Q: What is the target, and what kind of site does the binder face?

A: The target is the sulfurtransferase TusA. The site spans helices and adjoining loops, where hydrophobic side chains lie beside lysines and arginines.

Q: The target sequence is: MCALTDQAEVYQIDAVGLVCPLPVLRFKKRTQGLPSGTRVEFLADDVSGRRDLQALCEITGHRIESVHEEDNGVIRYRICLA

The starting antibody Fv is: VH: QVQLQESGPGLVKPSETLSLTCTVSGFSVDDEVLHWVRQAPGKGLEWLGVILLFGKTVYNTPFTSRLTISVDTSKNQFSLKLSSVTAADTAVYYCARLEEDGNFHWGQGTLVTVSS VL: EIVLTQSPDFQSVTPKEKVTITCRASQSIRSYLHWYQQKPDQSPKLLIKHASTLMSGIPSRFSGSGSGTDFTLTINSLEAEDAATYYCQQLLNTPSTFGQGTKLEIK

Structure prediction before any mutation:
Amino acid sequence: MCALTDQAEVYQIDAVGLVCPLPVLRFKKRTQGLPSGTRVEFLADDVSGRRDLQALCEITGHRIESVHEEDNGVIRYRICLA
Amino acid sequence: QVQLQESGPGLVKPSETLSLTCTVSGFSVDDEVLHWVRQAPGKGLEWLGVILLFGKTVYNTPFTSRLTISVDTSKNQFSLKLSSVTAADTAVYYCARLEEDGNFHWGQGTLVTVSS
Amino acid sequence: EIVLTQSPDFQSVTPKEKVTITCRASQSIRSYLHWYQQKPDQSPKLLIKHASTLMSGIPSRFSGSGSGTDFTLTINSLEAEDAATYYCQQLLNTPSTFGQGTKLEIK
């Protein structure tokens, strides 16, 4: 969980329709330079990339706070940036 | 102003190792998904392999015993080695960067001829 | 490995005519197929990504369609500058593969 207080503002990254390695590549590119503690909502519909996202977060210190699969197949990740 | 520049020998003898480098400017090789593709004269495009985020490599099946793809972060270079070459390995070799939209940003290509 | 087979290998075409090039995949690739144009001594140029999405700067006479295993590139009203070799590529799975190419020439 982010150490910051719960904020209404969430930085959204839409990777729906992309397949490995593109969703994680997009996440990496768009989160470079964002402040520590930024909350990110990452959307993807390619389940095969989950392990790569987890690996990226372990290396960077980003924390996956939640993973929700919606009825339409979209996976919504909430991630707190280190 | 992202640029990819392939370099290496124009001529390699059969049975030897073909070595190419791709010098990259405008981004760090650590942060990218980078591919090698080749094209023999008069023939189609042939995907060789990729280095993914975190250094994982995947090679096209016919090349798994002969191909090595690597990065040198100190020189910001991306490299290919292909061992035991024959005339069938004569081709233009391209390096390519995978963009976040799924497009390849291609280098200009370099011709390597395998001949005695 | 997913094999892509293009048809035809070669076609000679009169300007202003419609051209259709097909790409068949050995197994479903959903819509993860790209079309490239390559002119002599040039790197491949992406025309269409994901079967049907036209890249910025590509003339609207180019279109793509299909899903699953059967895909089509269409050039409506061929121009002289469209003489080139065209390749399909799948990027659904690694290893990525290319079709063998279709060469278009002007009559």

How should I read the results?

A: Every effect on binding is estimated from modeled structures, and none has been tested by experiment. Numbering is sequential along each chain, with no antibody scheme. Each mutant is made from, and compared with, the baseline, meaning the best design so far.

Q: What happens with heavy-chain E32Y, L52I and F54K together?

A: Heavy-chain Glu32, in CDR-H1, forms a salt bridge with target Lys29. In CDR-H2, Leu52 rests on target Pro21, and Phe54 covers target Ala55, Leu56 and Ile59. The mutant is a far poorer predicted binder, with no reliable bound pose, so the starting design remains the baseline. Losing a salt bridge and putting a charge on a hydrophobic patch are both plausible causes, but the replacements cannot be judged separately.

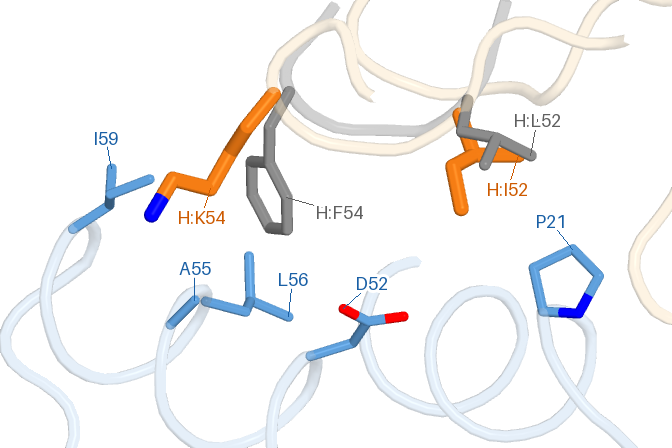
Heavy-chain F54K and L52I are shown with target Pro21, Ala55, Leu56 and Ile59, with old side chains in gray, new ones in orange and target residues in blue. Only one of the repeated predictions is pictured each time, with dashes for its possible hydrogen bonds; some don't hold up in repeat predictions, and the text doesn't count them.

Q: How about heavy-chain E99I and G102I with light-chain L92Y?

A: All three original residues make only glancing contact. In CDR-H3, Glu99 brushes target Leu22 and Leu25, and Gly102 brushes Leu22. In CDR-L3, Leu92 just reaches target Val19. This mutant comes out far behind in the prediction and is dropped. The model cannot place it with confidence. Added bulk may crowd the interface, though no single replacement can be blamed.

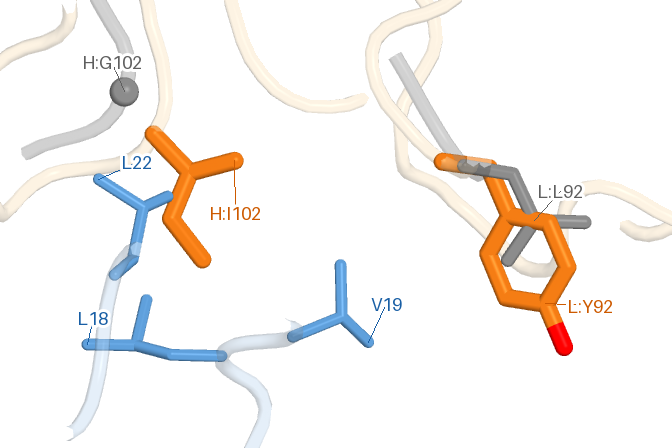
Light-chain L92Y and heavy-chain G102I are laid onto the earlier pose beside target Leu18, Val19 and Leu22.

Q: And heavy-chain E32W and F54M with light-chain H50N?

A: Heavy-chain Glu32 pairs with target Lys29, and heavy-chain Phe54 lies on target Ala55, Leu56 and Ile59. Light-chain His50, in CDR-L2, has no consistent contact. The combination is predicted to be damaging, and the baseline stands. With no dependable pose, it is only a guess that losing the acid or the phenyl ring is responsible.

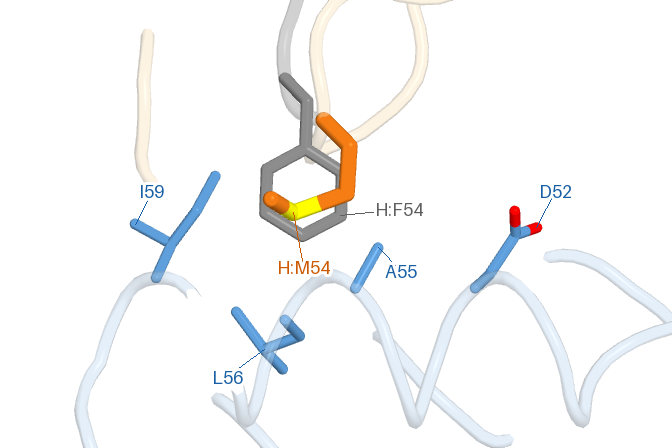
Heavy-chain F54M is shown with target Asp52, Ala55, Leu56 and Ile59.

Q: What does heavy-chain L53N do alone?

A: Leu53, in CDR-H2, nestles against target Val24, Leu25 and Lys28. By the model, the mutant is far less likely to bind, so leucine stays. No trustworthy pose emerges. Asparagine is close to leucine in size, which suggests the trouble is polarity: its amide would give up water to face mostly hydrocarbon.

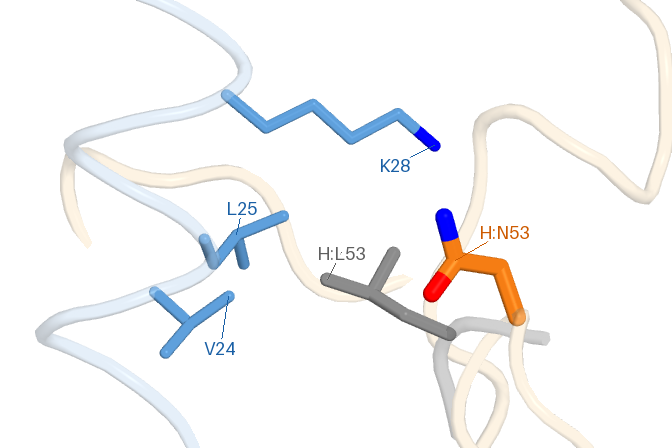
Heavy-chain L53N is shown with target Val24, Leu25 and Lys28.

Q: What about heavy-chain D31Y?

A: Asp31, in CDR-H1, lies against target Lys28, forms a salt bridge with it and hydrogen-bonds to target Gln32. The replacement is predicted to be advantageous, and this mutant becomes the baseline.

Tyr31 keeps contact with target Lys28 and reaches Leu56 and Ile59, so wider hydrophobic coverage may be the gain. Its neighbors shift too. Heavy-chain Glu32 switches its salt bridge from target Lys29 to Lys28, heavy-chain Leu53 trades target Lys28 for Asp52, and heavy-chain Leu52 leaves target Pro21. Heavy-chain Arg97 now sits near the like charge of target Lys28.

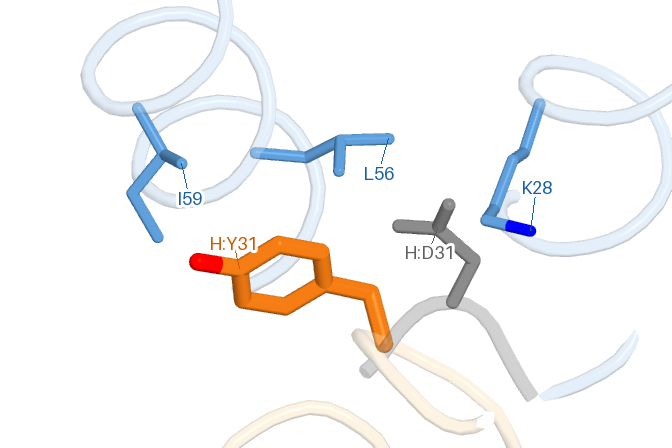
Heavy-chain D31Y is shown with target Lys28, Leu56 and Ile59, with the earlier binder laid onto the mutant's pose.

Q: What comes of heavy-chain S28L, Y31D and F54L?

A: Ser28, in CDR-H1, has no regular partner on the target. Heavy-chain Tyr31 touches target Lys28, Leu56 and Ile59, while heavy-chain Phe54 spans target Asp52, Ala55, Leu56 and Ile59. The mutant comes out behind in the prediction and is not kept.

Heavy-chain Leu28 finds no partner either. Heavy-chain Asp31 and Glu32 recover their original salt bridges, but Leu54 reaches only target Ala55. The likely cost is that target Leu56 and Ile59 lose both aromatic rings that covered them.

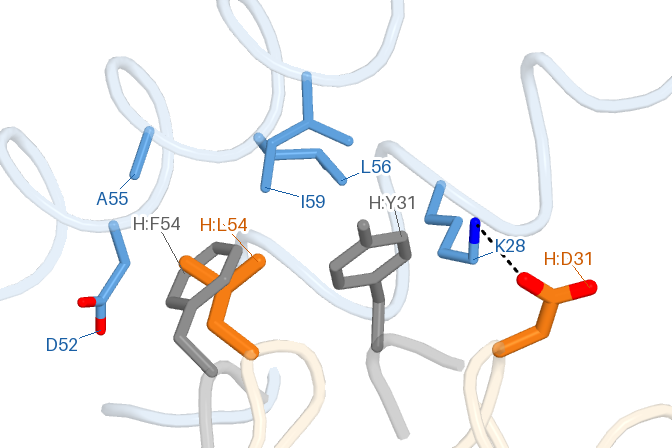
Heavy-chain F54L and Y31D are shown with target Lys28, Asp52, Ala55, Leu56 and Ile59.

Q: How does heavy-chain E99D fare?

A: In this baseline, Glu99 grazes target Leu22, Leu25 and Lys29. The mutant is a poorer predicted binder, so the baseline is unchanged. Asp99 still grazes the leucines but no longer the lysine. Among other shifts, heavy-chain Glu100 loses its salt bridge with target Arg26. The shorter side chain may alter how CDR-H3 sits, at least in this sequence background.

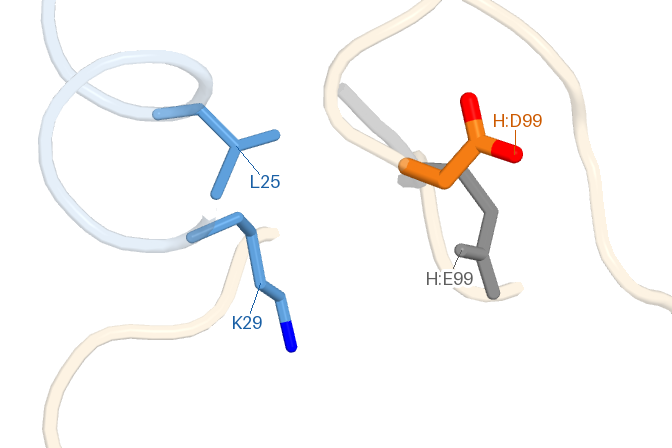
Heavy-chain E99D is shown with target Leu25 and Lys29.

Q: And heavy-chain Y31V?

A: Tyr31 lies across target Lys28, Leu56 and Ile59. The replacement is predicted to be severely damaging and is discarded. There is no convincing pose to inspect, but valine presumably offers neither the reach of tyrosine nor the charge pairing of aspartate.

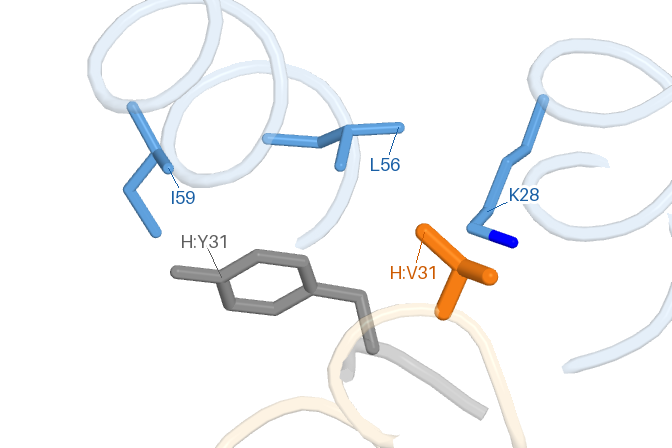
Heavy-chain Y31V is laid onto the earlier pose beside target Lys28, Leu56 and Ile59.

Q: What happens with heavy-chain F54N?

A: Phe54 covers target Asp52, Ala55, Leu56 and Ile59. The mutant falls far behind in the prediction, and phenylalanine stays. The model settles on no clear complex. A small polar amide is probably a poor substitute for a broad ring on this largely nonpolar helix face.

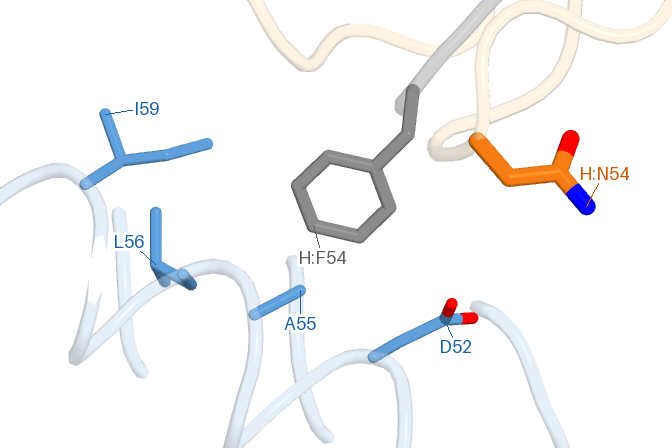
Heavy-chain F54N is shown with target Asp52, Ala55, Leu56 and Ile59.

Q: What about heavy-chain Y31D, F54L and L98D together?

A: Tyr31 and Phe54 share the patch around target Leu56 and Ile59. Leu98, in CDR-H3, sits among target Pro21, Leu22 and Leu25. By the model, this mutant is much less likely to bind, and it is set aside without a reliable pose. Y31D and F54L did less predicted harm alongside S28L, which hints that a charge at position 98 adds a penalty, though L98D is not examined alone.

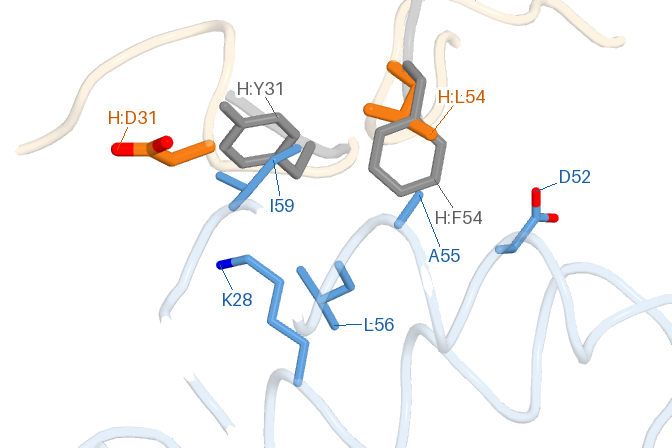
Heavy-chain F54L and Y31D appear beside target Lys28, Asp52, Ala55, Leu56 and Ile59.

Q: What does heavy-chain L52M do?

A: In this baseline, Leu52 has no lasting contact with the target. The mutant is a better predicted binder and becomes the baseline, carrying Tyr31 with it. Met52 rests on target Pro21, restoring a contact that leucine made in the starting design. Its longer, flexible side chain probably spans the gap more easily.

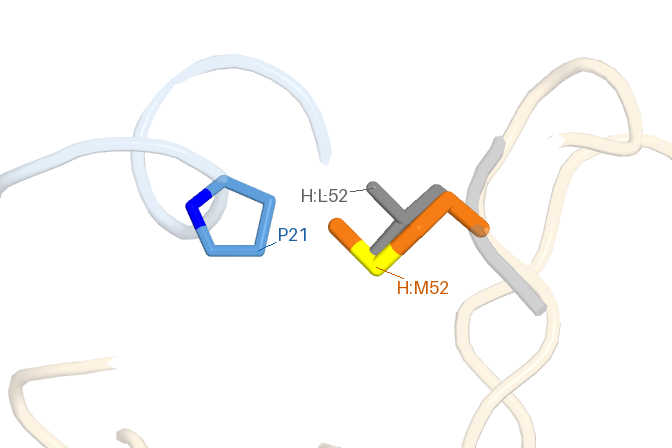
Heavy-chain L52M is shown with target Pro21.

Q: How about heavy-chain Y31D and E99D with light-chain L91T?

A: Heavy-chain Tyr31 contacts target Lys28, Leu56 and Ile59, and heavy-chain Glu99 skims target Leu22 and Leu25. Light-chain Leu91, in CDR-L3, has no stable contact. The mutant comes out ahead in the prediction, and all three replacements enter the baseline.

Heavy-chain Asp31 regains its salt bridge with target Lys28 and its hydrogen bond to Gln32, and makes a backbone hydrogen bond to Lys29. Heavy-chain Glu32 pairs with target Lys29 again. Heavy-chain Asp99 skims the same leucines, and light-chain Thr91 just reaches target Leu22.

E99D alone was predicted to be damaging, as were the earlier combinations containing Y31D. Here heavy-chain Phe54 is intact, and heavy-chain Met52 and light-chain Thr91 are present. Context seems to matter, but the contacts do not reveal which replacement supplies the gain.

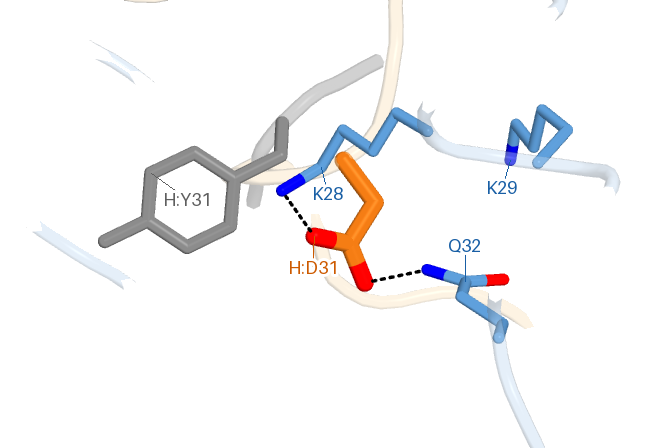
Heavy-chain Y31D is shown with target Lys28, Lys29 and Gln32, with the earlier binder laid onto the mutant's pose.

Q: What comes of light-chain Y32A?

A: Tyr32, in CDR-L1, now leans on target Leu18 and Leu22. The mutant is less likely to bind, by the model, so tyrosine stays. Ala32 makes no consistent contact, and light-chain Arg30 loses a hydrogen bond to the backbone of target Val16. The ring probably both covers the leucines and steadies CDR-L1 against the target loop.

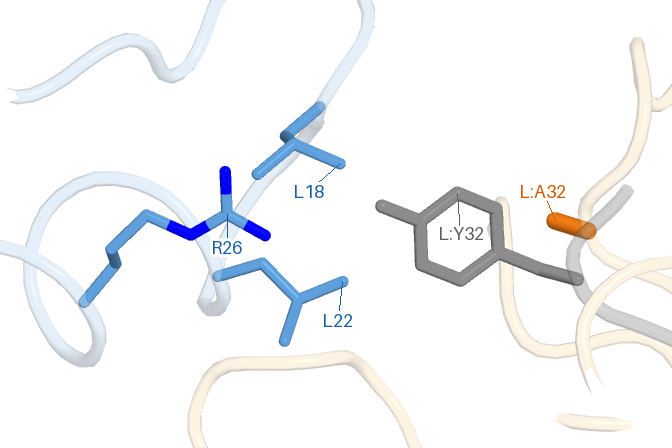
Light-chain Y32A is shown with target Leu18, Leu22 and Arg26.

Q: And heavy-chain G102A?

A: Gly102 makes only faint contact with target Leu22. The replacement is predicted to be advantageous and joins the baseline. Ala102 fits against that leucine, and light-chain Leu92 gains contact with target Val19. A methyl group seems to fill a small gap. The earlier isoleucine may have been too large, although it came with other replacements.

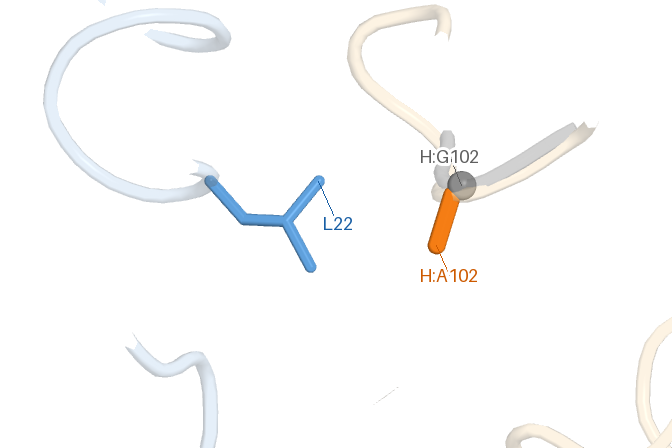
Heavy-chain G102A is shown with target Leu22.

Q: What does heavy-chain E100R do?

A: Glu100, in CDR-H3, lies against target Arg26 and Lys29 and makes a backbone hydrogen bond to Arg26. The mutant is a much poorer predicted binder, so glutamate stays. No credible pose is found. Repulsion is the likely reason, since the replacement brings a positive charge toward target Arg26, Lys29 and Arg30.

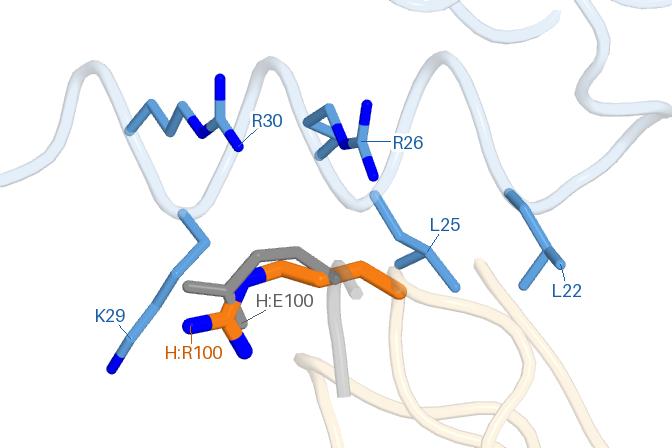
Heavy-chain E100R is shown with target Leu22, Leu25, Arg26, Lys29 and Arg30.

Q: Which design is best overall?

A: The best predicted binder is: VH: QVQLQESGPGLVKPSETLSLTCTVSGFSVDDEVLHWVRQAPGKGLEWLGVIMLFGKTVYNTPFTSRLTISVDTSKNQFSLKLSSVTAADTAVYYCARLDEDANFHWGQGTLVTVSS VL: EIVLTQSPDFQSVTPKEKVTITCRASQSIRSYLHWYQQKPDQSPKLLIKHASTLMSGIPSRFSGSGSGTDFTLTINSLEAEDAATYYCQQTLNTPSTFGQGTKLEIK

It carries heavy-chain L52M, E99D and G102A and light-chain L91T, with heavy-chain position 31 back at aspartate. It comes out far ahead of the starting design in the prediction, and its interface is modeled with confidence.

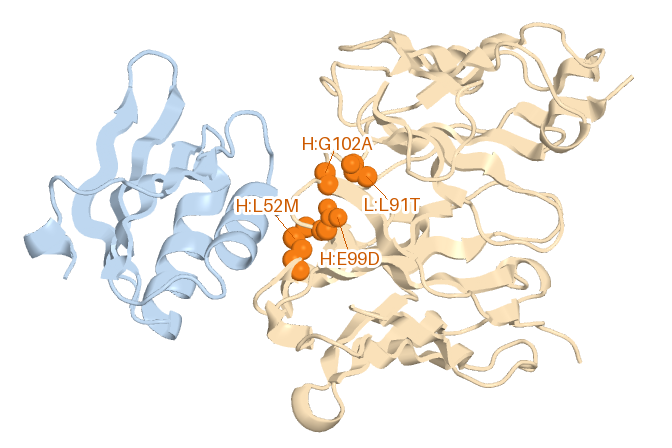
The whole final complex is shown with the target in pale blue, the binder in pale orange and the side chains that differ from the start as orange spheres.

Q: What does this target want from a binder?

A: The predictions favor a hydrophobic center bordered by acids. Heavy-chain Val33, Met52, Leu98 and the small Ala102 cover target Pro21, Leu22 and Leu25. A nonpolar heavy-chain Leu53 lies along target Lys28, and an aromatic heavy-chain Phe54 covers target Ala55, Leu56 and Ile59. Light-chain Tyr32 and Leu92 supply large side chains for the loop at target Leu18 and Val19.

At the border, heavy-chain Asp31 and Glu32 pair with target Lys28 and Lys29. Heavy-chain Glu100 lies against target Arg26 and Lys29, and heavy-chain Asp101 pairs with target Arg26 and Arg30. With the charges the other way round, heavy-chain Lys56 pairs with target Asp52.

The predictions argue against asparagine at heavy-chain positions 53 and 54, a positive charge at 100, and probably an acid at 98. Heavy-chain position 31 accepts aspartate or tyrosine, depending on context, but not valine, and light-chain Tyr32 should keep its ring. They favor modest extensions toward nearby hydrophobic surface, as with heavy-chain Met52 and Ala102, while the aromatic contacts and charge pairs stay in place.